# Mutational analysis of an antibody Fv modelled against acetolactate synthase

The target was acetolactate synthase from Maritimibacter, possibly a single domain of it: MRRHIYFTTTEGYAGLIRPLDHARRMGFDLISVAAHQHGEGLDVTLTLAGLTDGAVATLAARIDGGLGCAITAPSEVAA

The starting binder was an antibody Fv: VH: EVQLVESGGGLIQPGGSLRLSCAASGFTFSSYRMSWVRQAPGKGLEWVSVILPNGYTFYADSVKGRFTISRDNSKNTLYLQMSSLRAEDTAVYYCARIKFTYLEYWGQGTMVTVSS VL: DIQMTQSPFTLSASVGDRVTITCRASQSGSKYLNWYQQKPGKAPKLLIYAISKLQSGVPSRFSGSESGTDFTLTISSLQPEDFATYYCQQHSMGIYTFGQGTKVEIK

Backbone model:
């Protein structure tokens, strides 16, 4: 089942790469990444698959706890 | 110049419904997360709701199921549909533009009074 | 749930005083704390974001700092226009939480 994670970052490439690396290390399948610059930050949507809802929640919490990153919406089922 | 102008406040009876509007100008409205924040008379600030550019919404527990935030990007307007209003919903309601984790710009507010 | 506790609730001060206001998180995880000023009858105004960064147009007498779970707003020399109510605010997992406010009054 596919899940969306929504977050924002002020850290440019690092703010995108670190969450992706967390997802890779946890064993997620990466379906898509969408990132749009708004002012000095990026608004990012990750679409992931291959793991449980608990794993998604863990990744979301790690992203929210990361430097210059913040979750902007609860995760949701992707189409 | 960023401007946010709220409207639609007024006096309403408990159990009633009311829709607030926030007209936005001076920025690309469709690109920003937007929020409603309220302040009861003589009290502090309480976050109410947020809407993302893609239309996803989140609510404070105190209003969940009764309030609906929405946006019309073609009109640069944010809305708050309030229903099942209670006396404790009496407040000035502010519209705000979000950047990262903070409320960067605020409107001047519109007063909602819920009283019999 | 993160709760923000501000102290003091009310502070009496004279022009020229150094004023400090503290905001404490109930749990660790307050990474990005912001400060707002609200004058009577007016909307809140962002003063400080990301703990210590001044919003454009905010005088340099305002500063923010962090020690553990304590966050401090400091006004180095209080001016007449600084008599207002100040709020801290943080964000966690899409939720915005405000402190209860600190009213700074003229002595």
């Amino acid at each position: 089942m596919r899940r969306h994670i929504y977050f924002t970052t002020t850290e440019g490439y690092a703010g995108l790469i670190r969450p992706l690396d967390h997802a890779r290390r946890m064993g997620f399948d990466l379906i898509s990444v969408a990132a749009h610059q708004h002012g000095e930050g990026l608004d990012v949507t990750l679409t992931l698959a291959g793991l449980t809802d608990g794993a998604v929640a863990t990744l979301a919490a790690r992203i929210d706890g990361g430097l210059g990153c913040a979750i902007t919406a609860p995760s949701e089922v992707a189409a | 110049e960023v401007q946010l102008v709220e409207s639609g406040g007024g006096l309403i009876q408990p159990g009633g419904s009311l829709r607030l509007s926030c007209a936005a100008s001076g920025f690309t409205f469709s690109s920003y997360r937007m929020s409603w924040v309220r302040q009861a008379p003589g009290k502090g600030l309480e976050w109410v709701s947020v809407i993302l550019p893609n239309g996803y919404t989140f609510y404070a527990d105190s209003v969940k199921g009764r309030f609906t935030i929405s946006r019309d990007n073609s009109k640069n307007t944010l809305y708050l549909q309030m229903s099942s209003l209670r006396a404790e919903d009496t407040a000035v309601y502010y519209c705000a533009r979000i950047k990262f984790t903070y409320l960067e710009y605020w409107g001047q507010g519109t007063m909602v009074t819920v009283s019999s | 749930d993160i709760q923000m506790t501000q102290s003091p609730f009310t502070l009496s001060a004279s022009v020229g005083d150094r004023v400090t206001i503290t905001c404490r998180a109930s749990q660790s995880g307050s990474k990005y704390l912001n400060w707002y000023q609200q004058k009577p009858g007016k909307a809140p105004k962002l003063l400080i974001y990301a703990i210590s960064k001044l919003q454009s147009g905010v005088p340099s007498r305002f500063s923010g700092s962090e020690s553990g779970t304590d966050f401090t707003l400091t006004i180095s020399s209080l001016q007449p226009e600084d008599f207002a109510t100040y709020y801290c605010q943080q964000h966690s997992m899409g939720i915005y939480t405000f402190g209860q406010g600190t009213k700074v009054e003229i002595k």

In the starting model, the heavy chain lay against the target's strand residues Tyr6, Thr8 and His38, the light chain reached helical Ala60, and both met the loop from Asp64 to Pro74. Numbering is sequential along each chain. Antibody residues are labelled heavy-chain or light-chain, and all others belong to the target.

All structures and outcomes were predicted in silico from a model of the interface, and none was measured. Each variant was built on, and compared with, the best design so far, termed the current lead.

## Variant 1

Heavy-chain S31L replaced a serine resting against His38. Light-chain S92G and G94S changed CDR-L3 residues that respectively grazed Asp64 and shared a backbone hydrogen bond with Ile71. The combination was computed to be highly unfavorable, and no reliable binding geometry emerged. A side chain at light-chain 94 may have disturbed the close backbone pairing, although that mutation was not isolated.

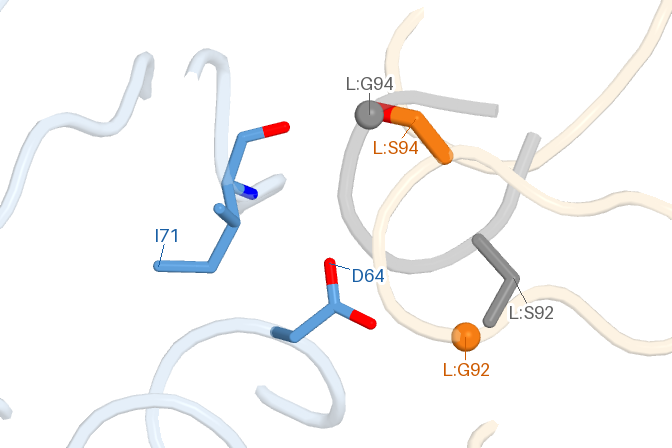
Light-chain G94S and S92G near Asp64 and Ile71, with old side chains gray, new ones orange and target residues blue. In every panel, a dashed line is a polar contact in that particular model; a bond that most other predictions lack is treated as absent in the text.

## Variant 2

Heavy-chain S31R, N54T and F58W altered residues that met His38, Tyr6 (marginally) and Pro74, respectively. The score was essentially unchanged, and the current lead was kept. The arginine and tryptophan preserved their predecessors' contacts, while the threonine found no steady partner. Light-chain Tyr32 gained contacts with the target loop and heavy-chain Phe100 lost Gly68, so small changes may have cancelled.

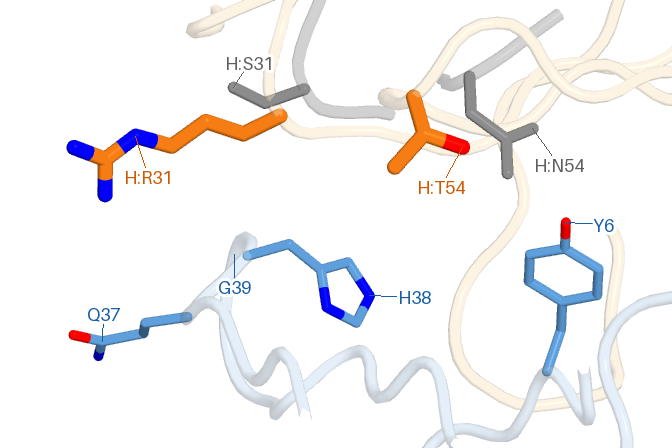
Heavy-chain S31R and N54T with Tyr6, Gln37, His38 and Gly39.

## Variant 3

Light-chain K31F, Y32I and M93I were combined. The lysine had brushed Gly65 and Leu67, the tyrosine had hydrogen-bonded to the Gly66 and Gly68 backbone, and the methionine had nestled among Ala60, Ala61, Asp64 and Ile71. The variant was expected to be a much weaker binder and could not be placed with confidence. Branched isoleucine may substitute poorly for either a flat ring or a flexible methionine.

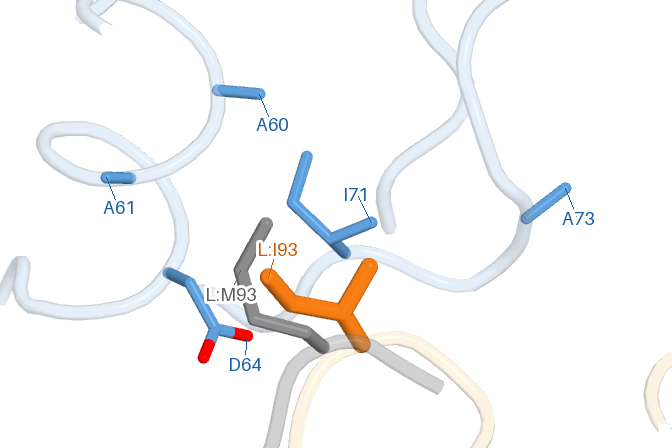
Light-chain M93I, laid onto the earlier design's pose, with Ala60, Ala61, Asp64, Ile71 and Ala73.

## Variant 4

Heavy-chain F100T removed a CDR-H3 ring spanning Thr8, Thr10 and Gly68 to Ala70. It came with light-chain K31R, at the edge of the interface, and G94A, at the Ile71 backbone pairing. This variant underperformed in silico, with an uncertain pose. Lost aromatic surface and crowding near Ile71 were both plausible causes.

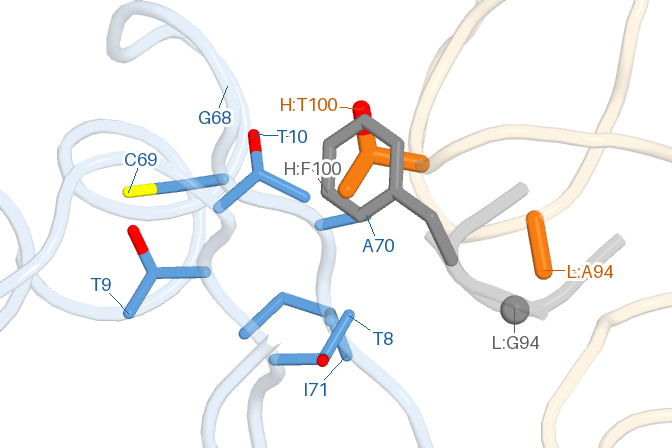
Heavy-chain F100T and light-chain G94A with Thr8 to Thr10 and Gly68 to Ile71.

## Variant 5

Heavy-chain L52K and Y56G changed two CDR-H2 residues flanking Tyr6, which also met Ala73 and Glu76, respectively. Light-chain Y32D replaced the tyrosine bonded to the target loop. Together they were predicted to impair binding severely, leaving no dependable model of the complex. Removing two rings and introducing two charges probably cost too much nonpolar contact.

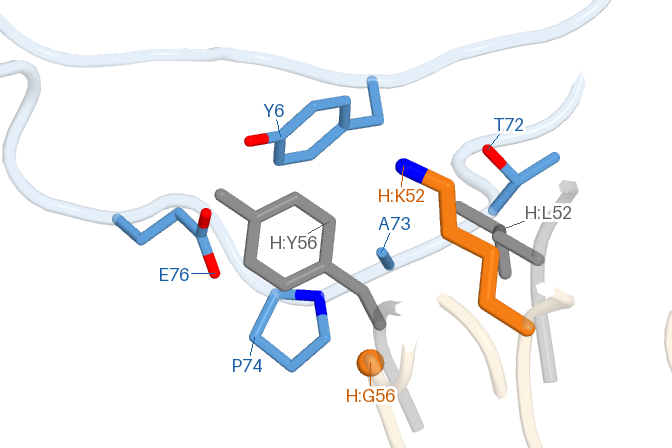
Heavy-chain L52K and Y56G with Tyr6, Thr72 to Pro74 and Glu76.

## Variant 6

Heavy-chain F58D replaced the ring against Pro74, while light-chain Y32L and G94L altered residues bonded to the target's loop backbone. The variant was far inferior by the score, and its position on the target was unresolved. Aspartate is a poor partner for proline's nonpolar ring, but either leucine could also have been responsible.

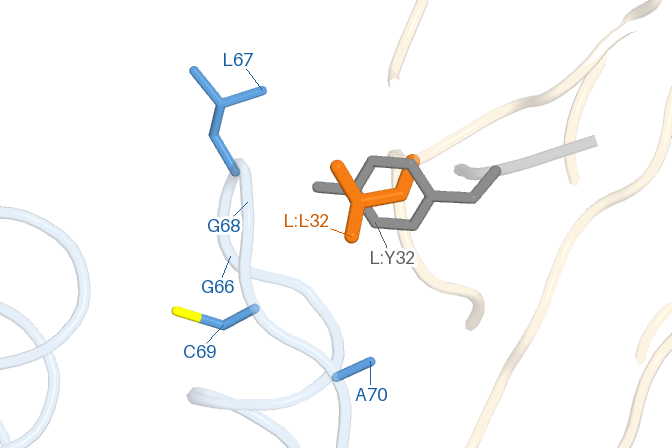
Light-chain Y32L beside Gly66 to Ala70.

## Variant 7

Heavy-chain F100L alone changed the residue lying across Thr8, Thr10 and Gly68 to Ala70. It was computed to be strongly unfavorable, and no credible pose remained. Since leucine is also hydrophobic, this shallow surface probably required the breadth and flatness of a ring.

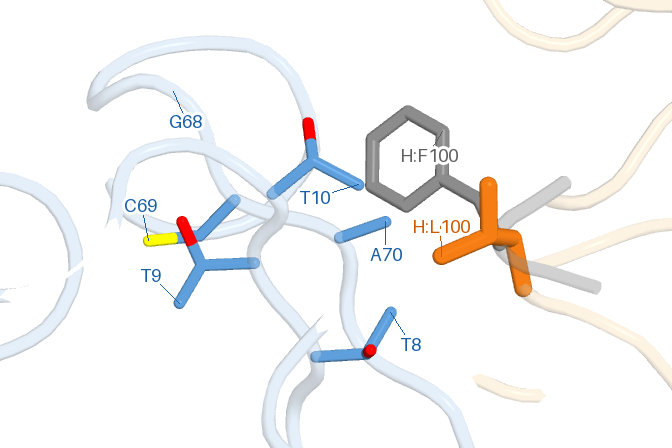
Heavy-chain F100L with Thr8 to Thr10 and Gly68 to Ala70.

## Variant 8

Heavy-chain P53R replaced a CDR-H2 proline that only just reached Asp43. It was predicted to improve binding, and the variant became the current lead. The arginine lay against His36, heavy-chain Arg33 formed a salt bridge with Asp43, and light-chain Tyr32 bonded to the Cys69 backbone, although heavy-chain Ser31 lost its packing against His38. The benefit may have come from both longer reach and a resettling of neighboring residues.

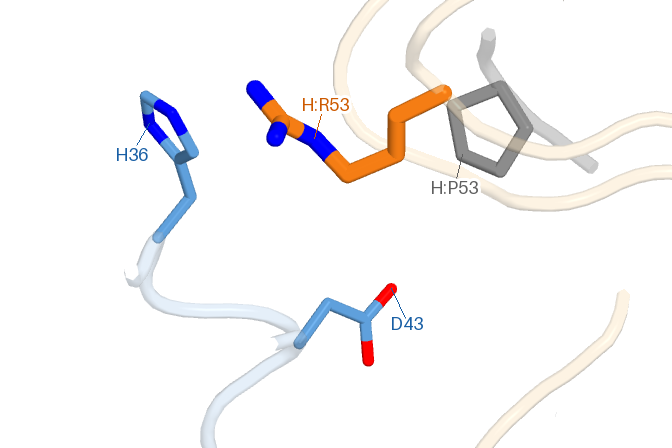
Heavy-chain P53R with His36 and Asp43.

## Variant 9

Heavy-chain L52V shortened a side chain that, in the current lead, touched Tyr6 and Thr72. The result was expected to be a weaker binder. Valine lost Tyr6 and scarcely reached Thr72, suggesting that leucine's extra length was needed to bridge them.

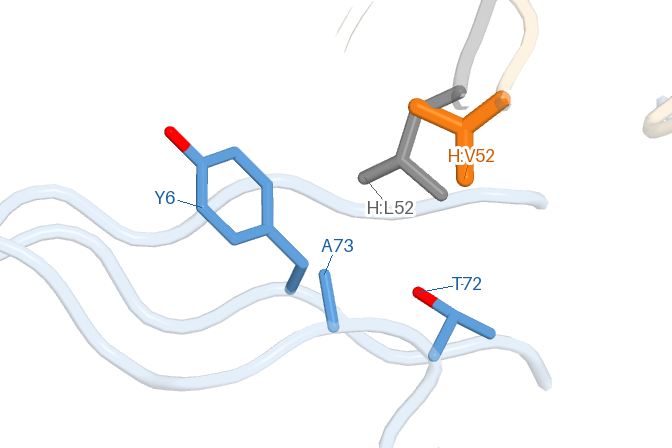
Heavy-chain L52V with Tyr6, Thr72 and Ala73.

## Variant 10

Heavy-chain R33H, R53H and F58M were introduced together. The first arginine had met Thr8, Thr72 and Asp43, the second His36, and the phenylalanine Ala73 and Pro74. The variant was inferior by the score. Heavy-chain His53 touched His38 and hydrogen-bonded to Asp43, but heavy-chain His33 made only faint contacts, and the methionine kept Pro74 alone. The new hydrogen bond probably could not compensate for the lost salt bridge and packing.

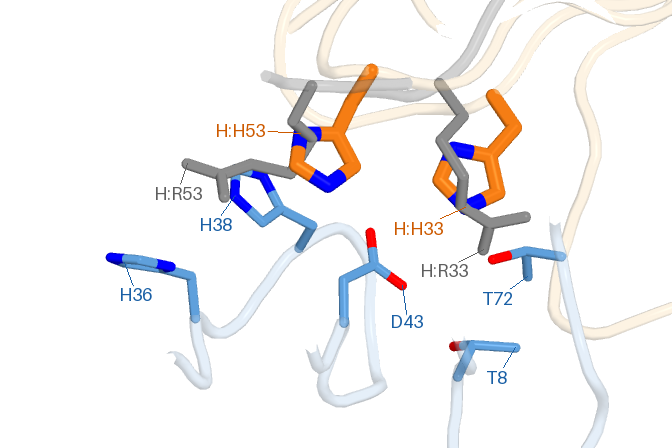
Heavy-chain R33H and R53H with Thr8, His36, His38, Asp43 and Thr72.

## Variant 11

Heavy-chain K99L removed a salt bridge to Glu40. Light-chain M93R and G94A changed the methionine beside Ala60, Ala61, Asp64 and Ile71, and the glycine paired with Ile71. The variant underperformed badly in silico and had no well-defined pose. A charge in the methionine's largely nonpolar niche, or crowding at the glycine, could explain this.

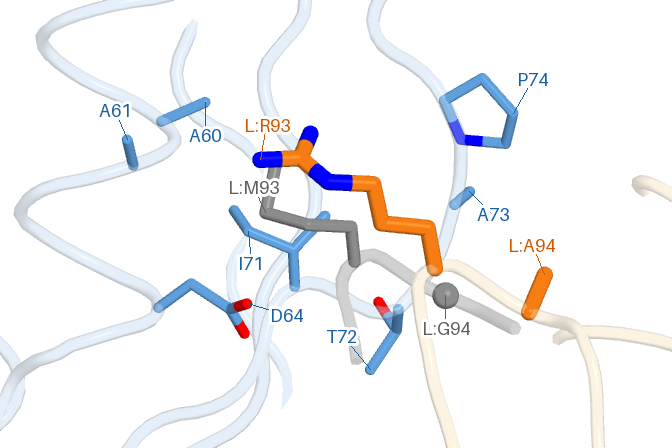
Light-chain M93R and G94A with Ala60, Ala61, Asp64 and Ile71 to Pro74.

## Variant 12

Heavy-chain K99L, removing the Glu40 salt bridge, was now combined with light-chain Y32F and H91M. The tyrosine had hydrogen-bonded to the backbone of Gly66 and Cys69, and the histidine to that of Ile71. The set was computed to be favorable and became the current lead.

Light-chain Phe32 lay across Gly65 and Gly68 to Ala70, light-chain Met91 met Thr72, and light-chain Ser92 bonded to Asp64. The leucine only skimmed His38 and Gly41. Nonpolar packing apparently outweighed the lost polar bonds, though no single mutation could be credited.

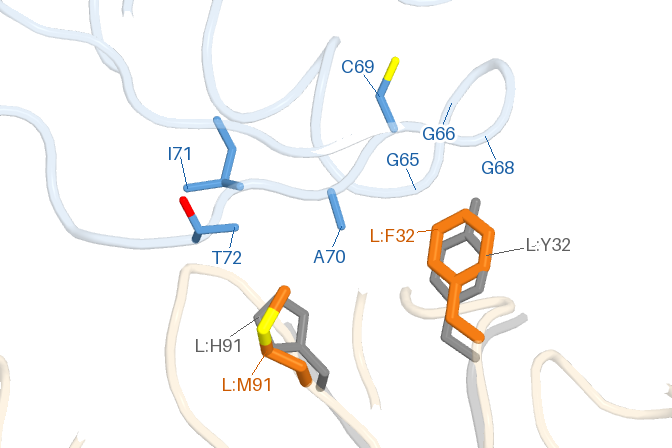
Light-chain Y32F and H91M with Gly65, Gly66 and Gly68 to Thr72.

## Variant 13

Heavy-chain L99D and F100V changed the leucine near His38 and the ring now covering Thr8 to Thr10, while light-chain S92N replaced the serine bonded to Asp64. They were predicted to impair binding. The pose shifted, with the aspartate bonding to the Gly39 backbone and the valine meeting Thr8, His38, Asp43 and Thr72. The asparagine lost the Asp64 bond. Several new hydrogen bonds apparently did not offset the loss of the ring and of packing against Gly68, Ala73 and Pro74.

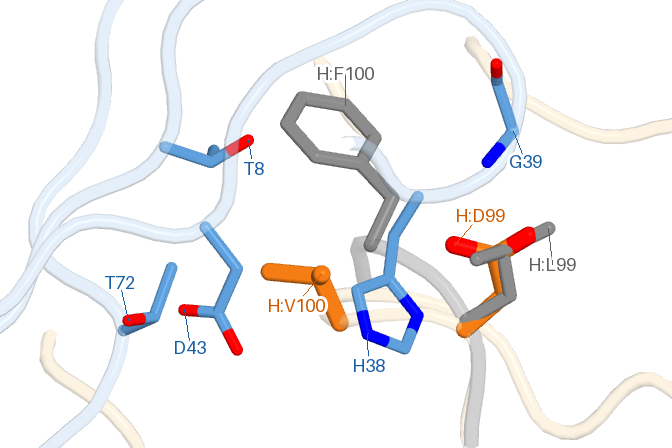
Heavy-chain F100V and L99D, with the old binder laid onto the new pose, near Thr8, His38, Gly39, Asp43 and Thr72.

## Variant 14

Heavy-chain S31P, Y56L and F58W were combined. The serine's backbone had bonded to His38, the tyrosine had touched Ala73, Pro74 and Glu76, and the phenylalanine had met Pro74. This variant greatly outperformed the current lead in silico and replaced it.

Proline sat against His38, leucine bridged Tyr6 and Val77, and tryptophan covered Thr72 to Pro74 and Val77. Because F58W had brought no net gain in variant 2, the smaller neighboring leucine may have made room for the indole, although other residues also differed.

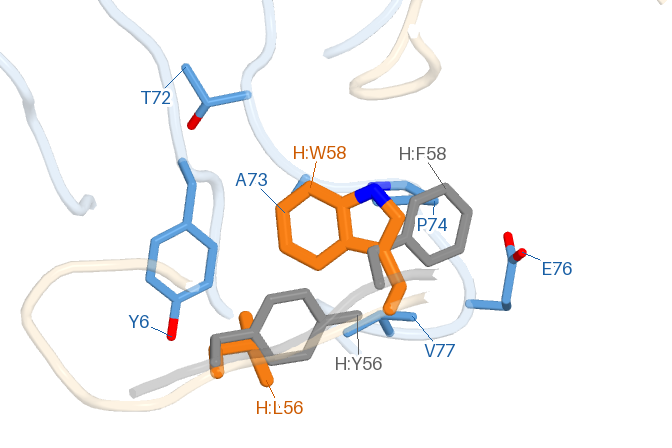
Heavy-chain Y56L and F58W with Tyr6, Thr72 to Pro74, Glu76 and Val77.

## Variant 15

Heavy-chain L99V and F100M altered residues contacting His38 and Thr8 to Thr10, while light-chain G29K changed one with no steady contact. The variant was expected to be a weaker binder. Valine and lysine made only glancing contacts, methionine met Thr10 and Gly41, and heavy-chain Arg33 lost Thr8. Poorer coverage of this strand probably outweighed a new bond from light-chain Tyr49 to Glu40.

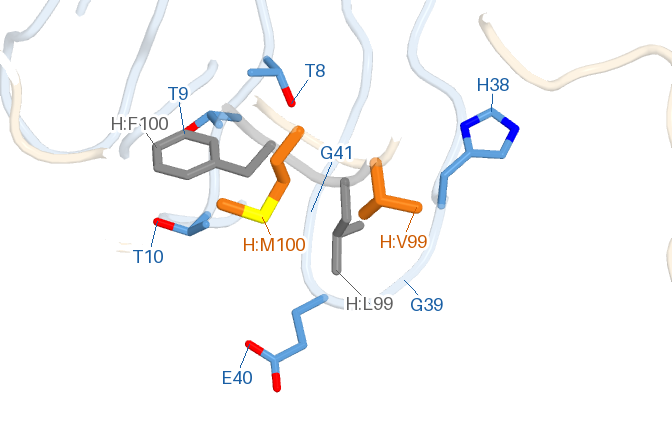
Heavy-chain F100M and L99V with Thr8 to Thr10 and His38 to Gly41.

## Variant 16

Heavy-chain L56G removed the side chain between Tyr6 and Val77, heavy-chain L99W enlarged the one against His38, and heavy-chain T101A trimmed one grazing Ala70. The variant was markedly inferior by the score. Tryptophan and alanine kept the earlier contacts, but glycine made none consistently, and heavy-chain Arg33 lost Thr8 and its Asp43 salt bridge. Either the vacated space or displacement by the bulky tryptophan could have been responsible.

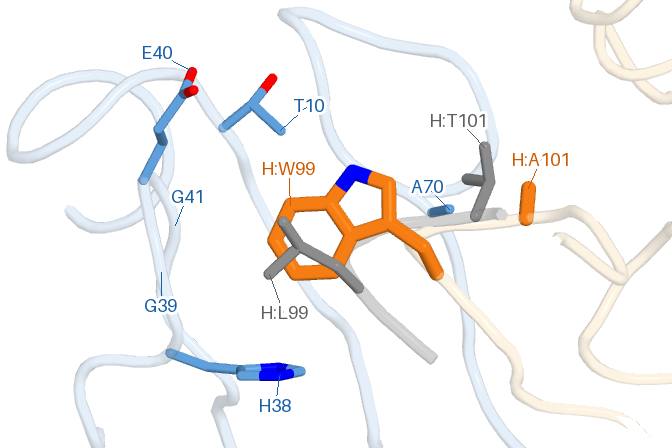
Heavy-chain L99W and T101A with Thr10, His38 to Gly41 and Ala70.

## Variant 17

Light-chain F32I alone replaced the ring lying against Gly65 and Ala70. It was predicted to impair binding greatly, and isoleucine held no lasting contact with the target. As in variants 3, 5 and 6, the likely lesson was that this glycine-rich loop suited a flat aromatic face.

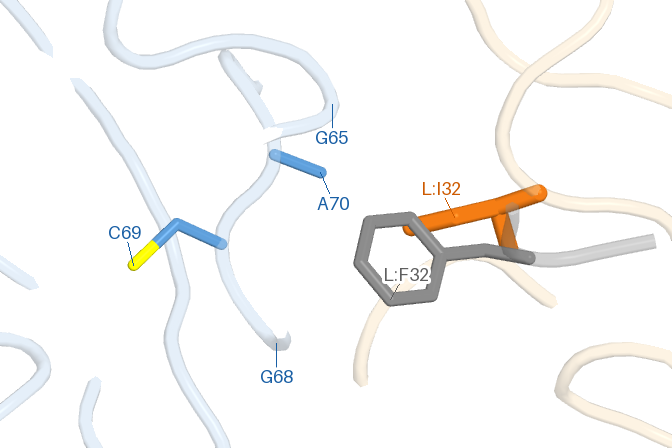
Light-chain F32I with Gly65 and Gly68 to Ala70.

## The resulting design and the target's preferences

Variant 14 was the best design overall: VH: EVQLVESGGGLIQPGGSLRLSCAASGFTFSPYRMSWVRQAPGKGLEWVSVILRNGLTWYADSVKGRFTISRDNSKNTLYLQMSSLRAEDTAVYYCARILFTYLEYWGQGTMVTVSS VL: DIQMTQSPFTLSASVGDRVTITCRASQSGSKFLNWYQQKPGKAPKLLIYAISKLQSGVPSRFSGSESGTDFTLTISSLQPEDFATYYCQQMSMGIYTFGQGTKVEIK

It carried heavy-chain S31P, P53R, Y56L, F58W and K99L with light-chain Y32F and H91M. It was far superior to the starting Fv by the score, and its interface was modelled with confidence.

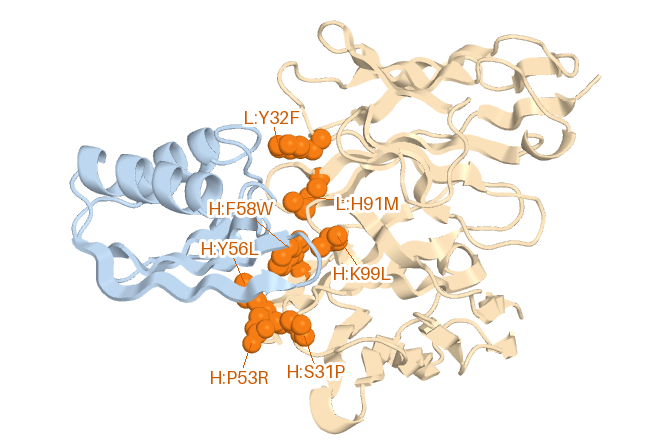
The final complex, with the target pale blue, the binder pale orange and side chains differing from the start as orange spheres.

The predictions favored aromatic rings at heavy-chain 100, over Thr8 to Thr10, and at light-chain 32, against Gly65 and Ala70. Single aliphatic replacements at both were highly unfavorable. They also favored leucine at heavy-chain 52, reaching Tyr6, and arginine at heavy-chain 53, against His36, alongside heavy-chain Arg33 paired with Asp43.

Other preferences rested on combined mutations. In the heavy chain, these were Leu56 and Trp58 over the patch formed by Tyr6, Pro74 and Val77, and Pro31 and Leu99 against His38. In the light chain, they were Met91 near Thr72, Met93 against Asp64 and Ile71, and Gly94 at the Ile71 backbone. The predictions argued against giving up either key ring, shortening heavy-chain Leu52, reducing heavy-chain 56 to glycine, placing charges on nonpolar patches, or adding a side chain at light-chain 94.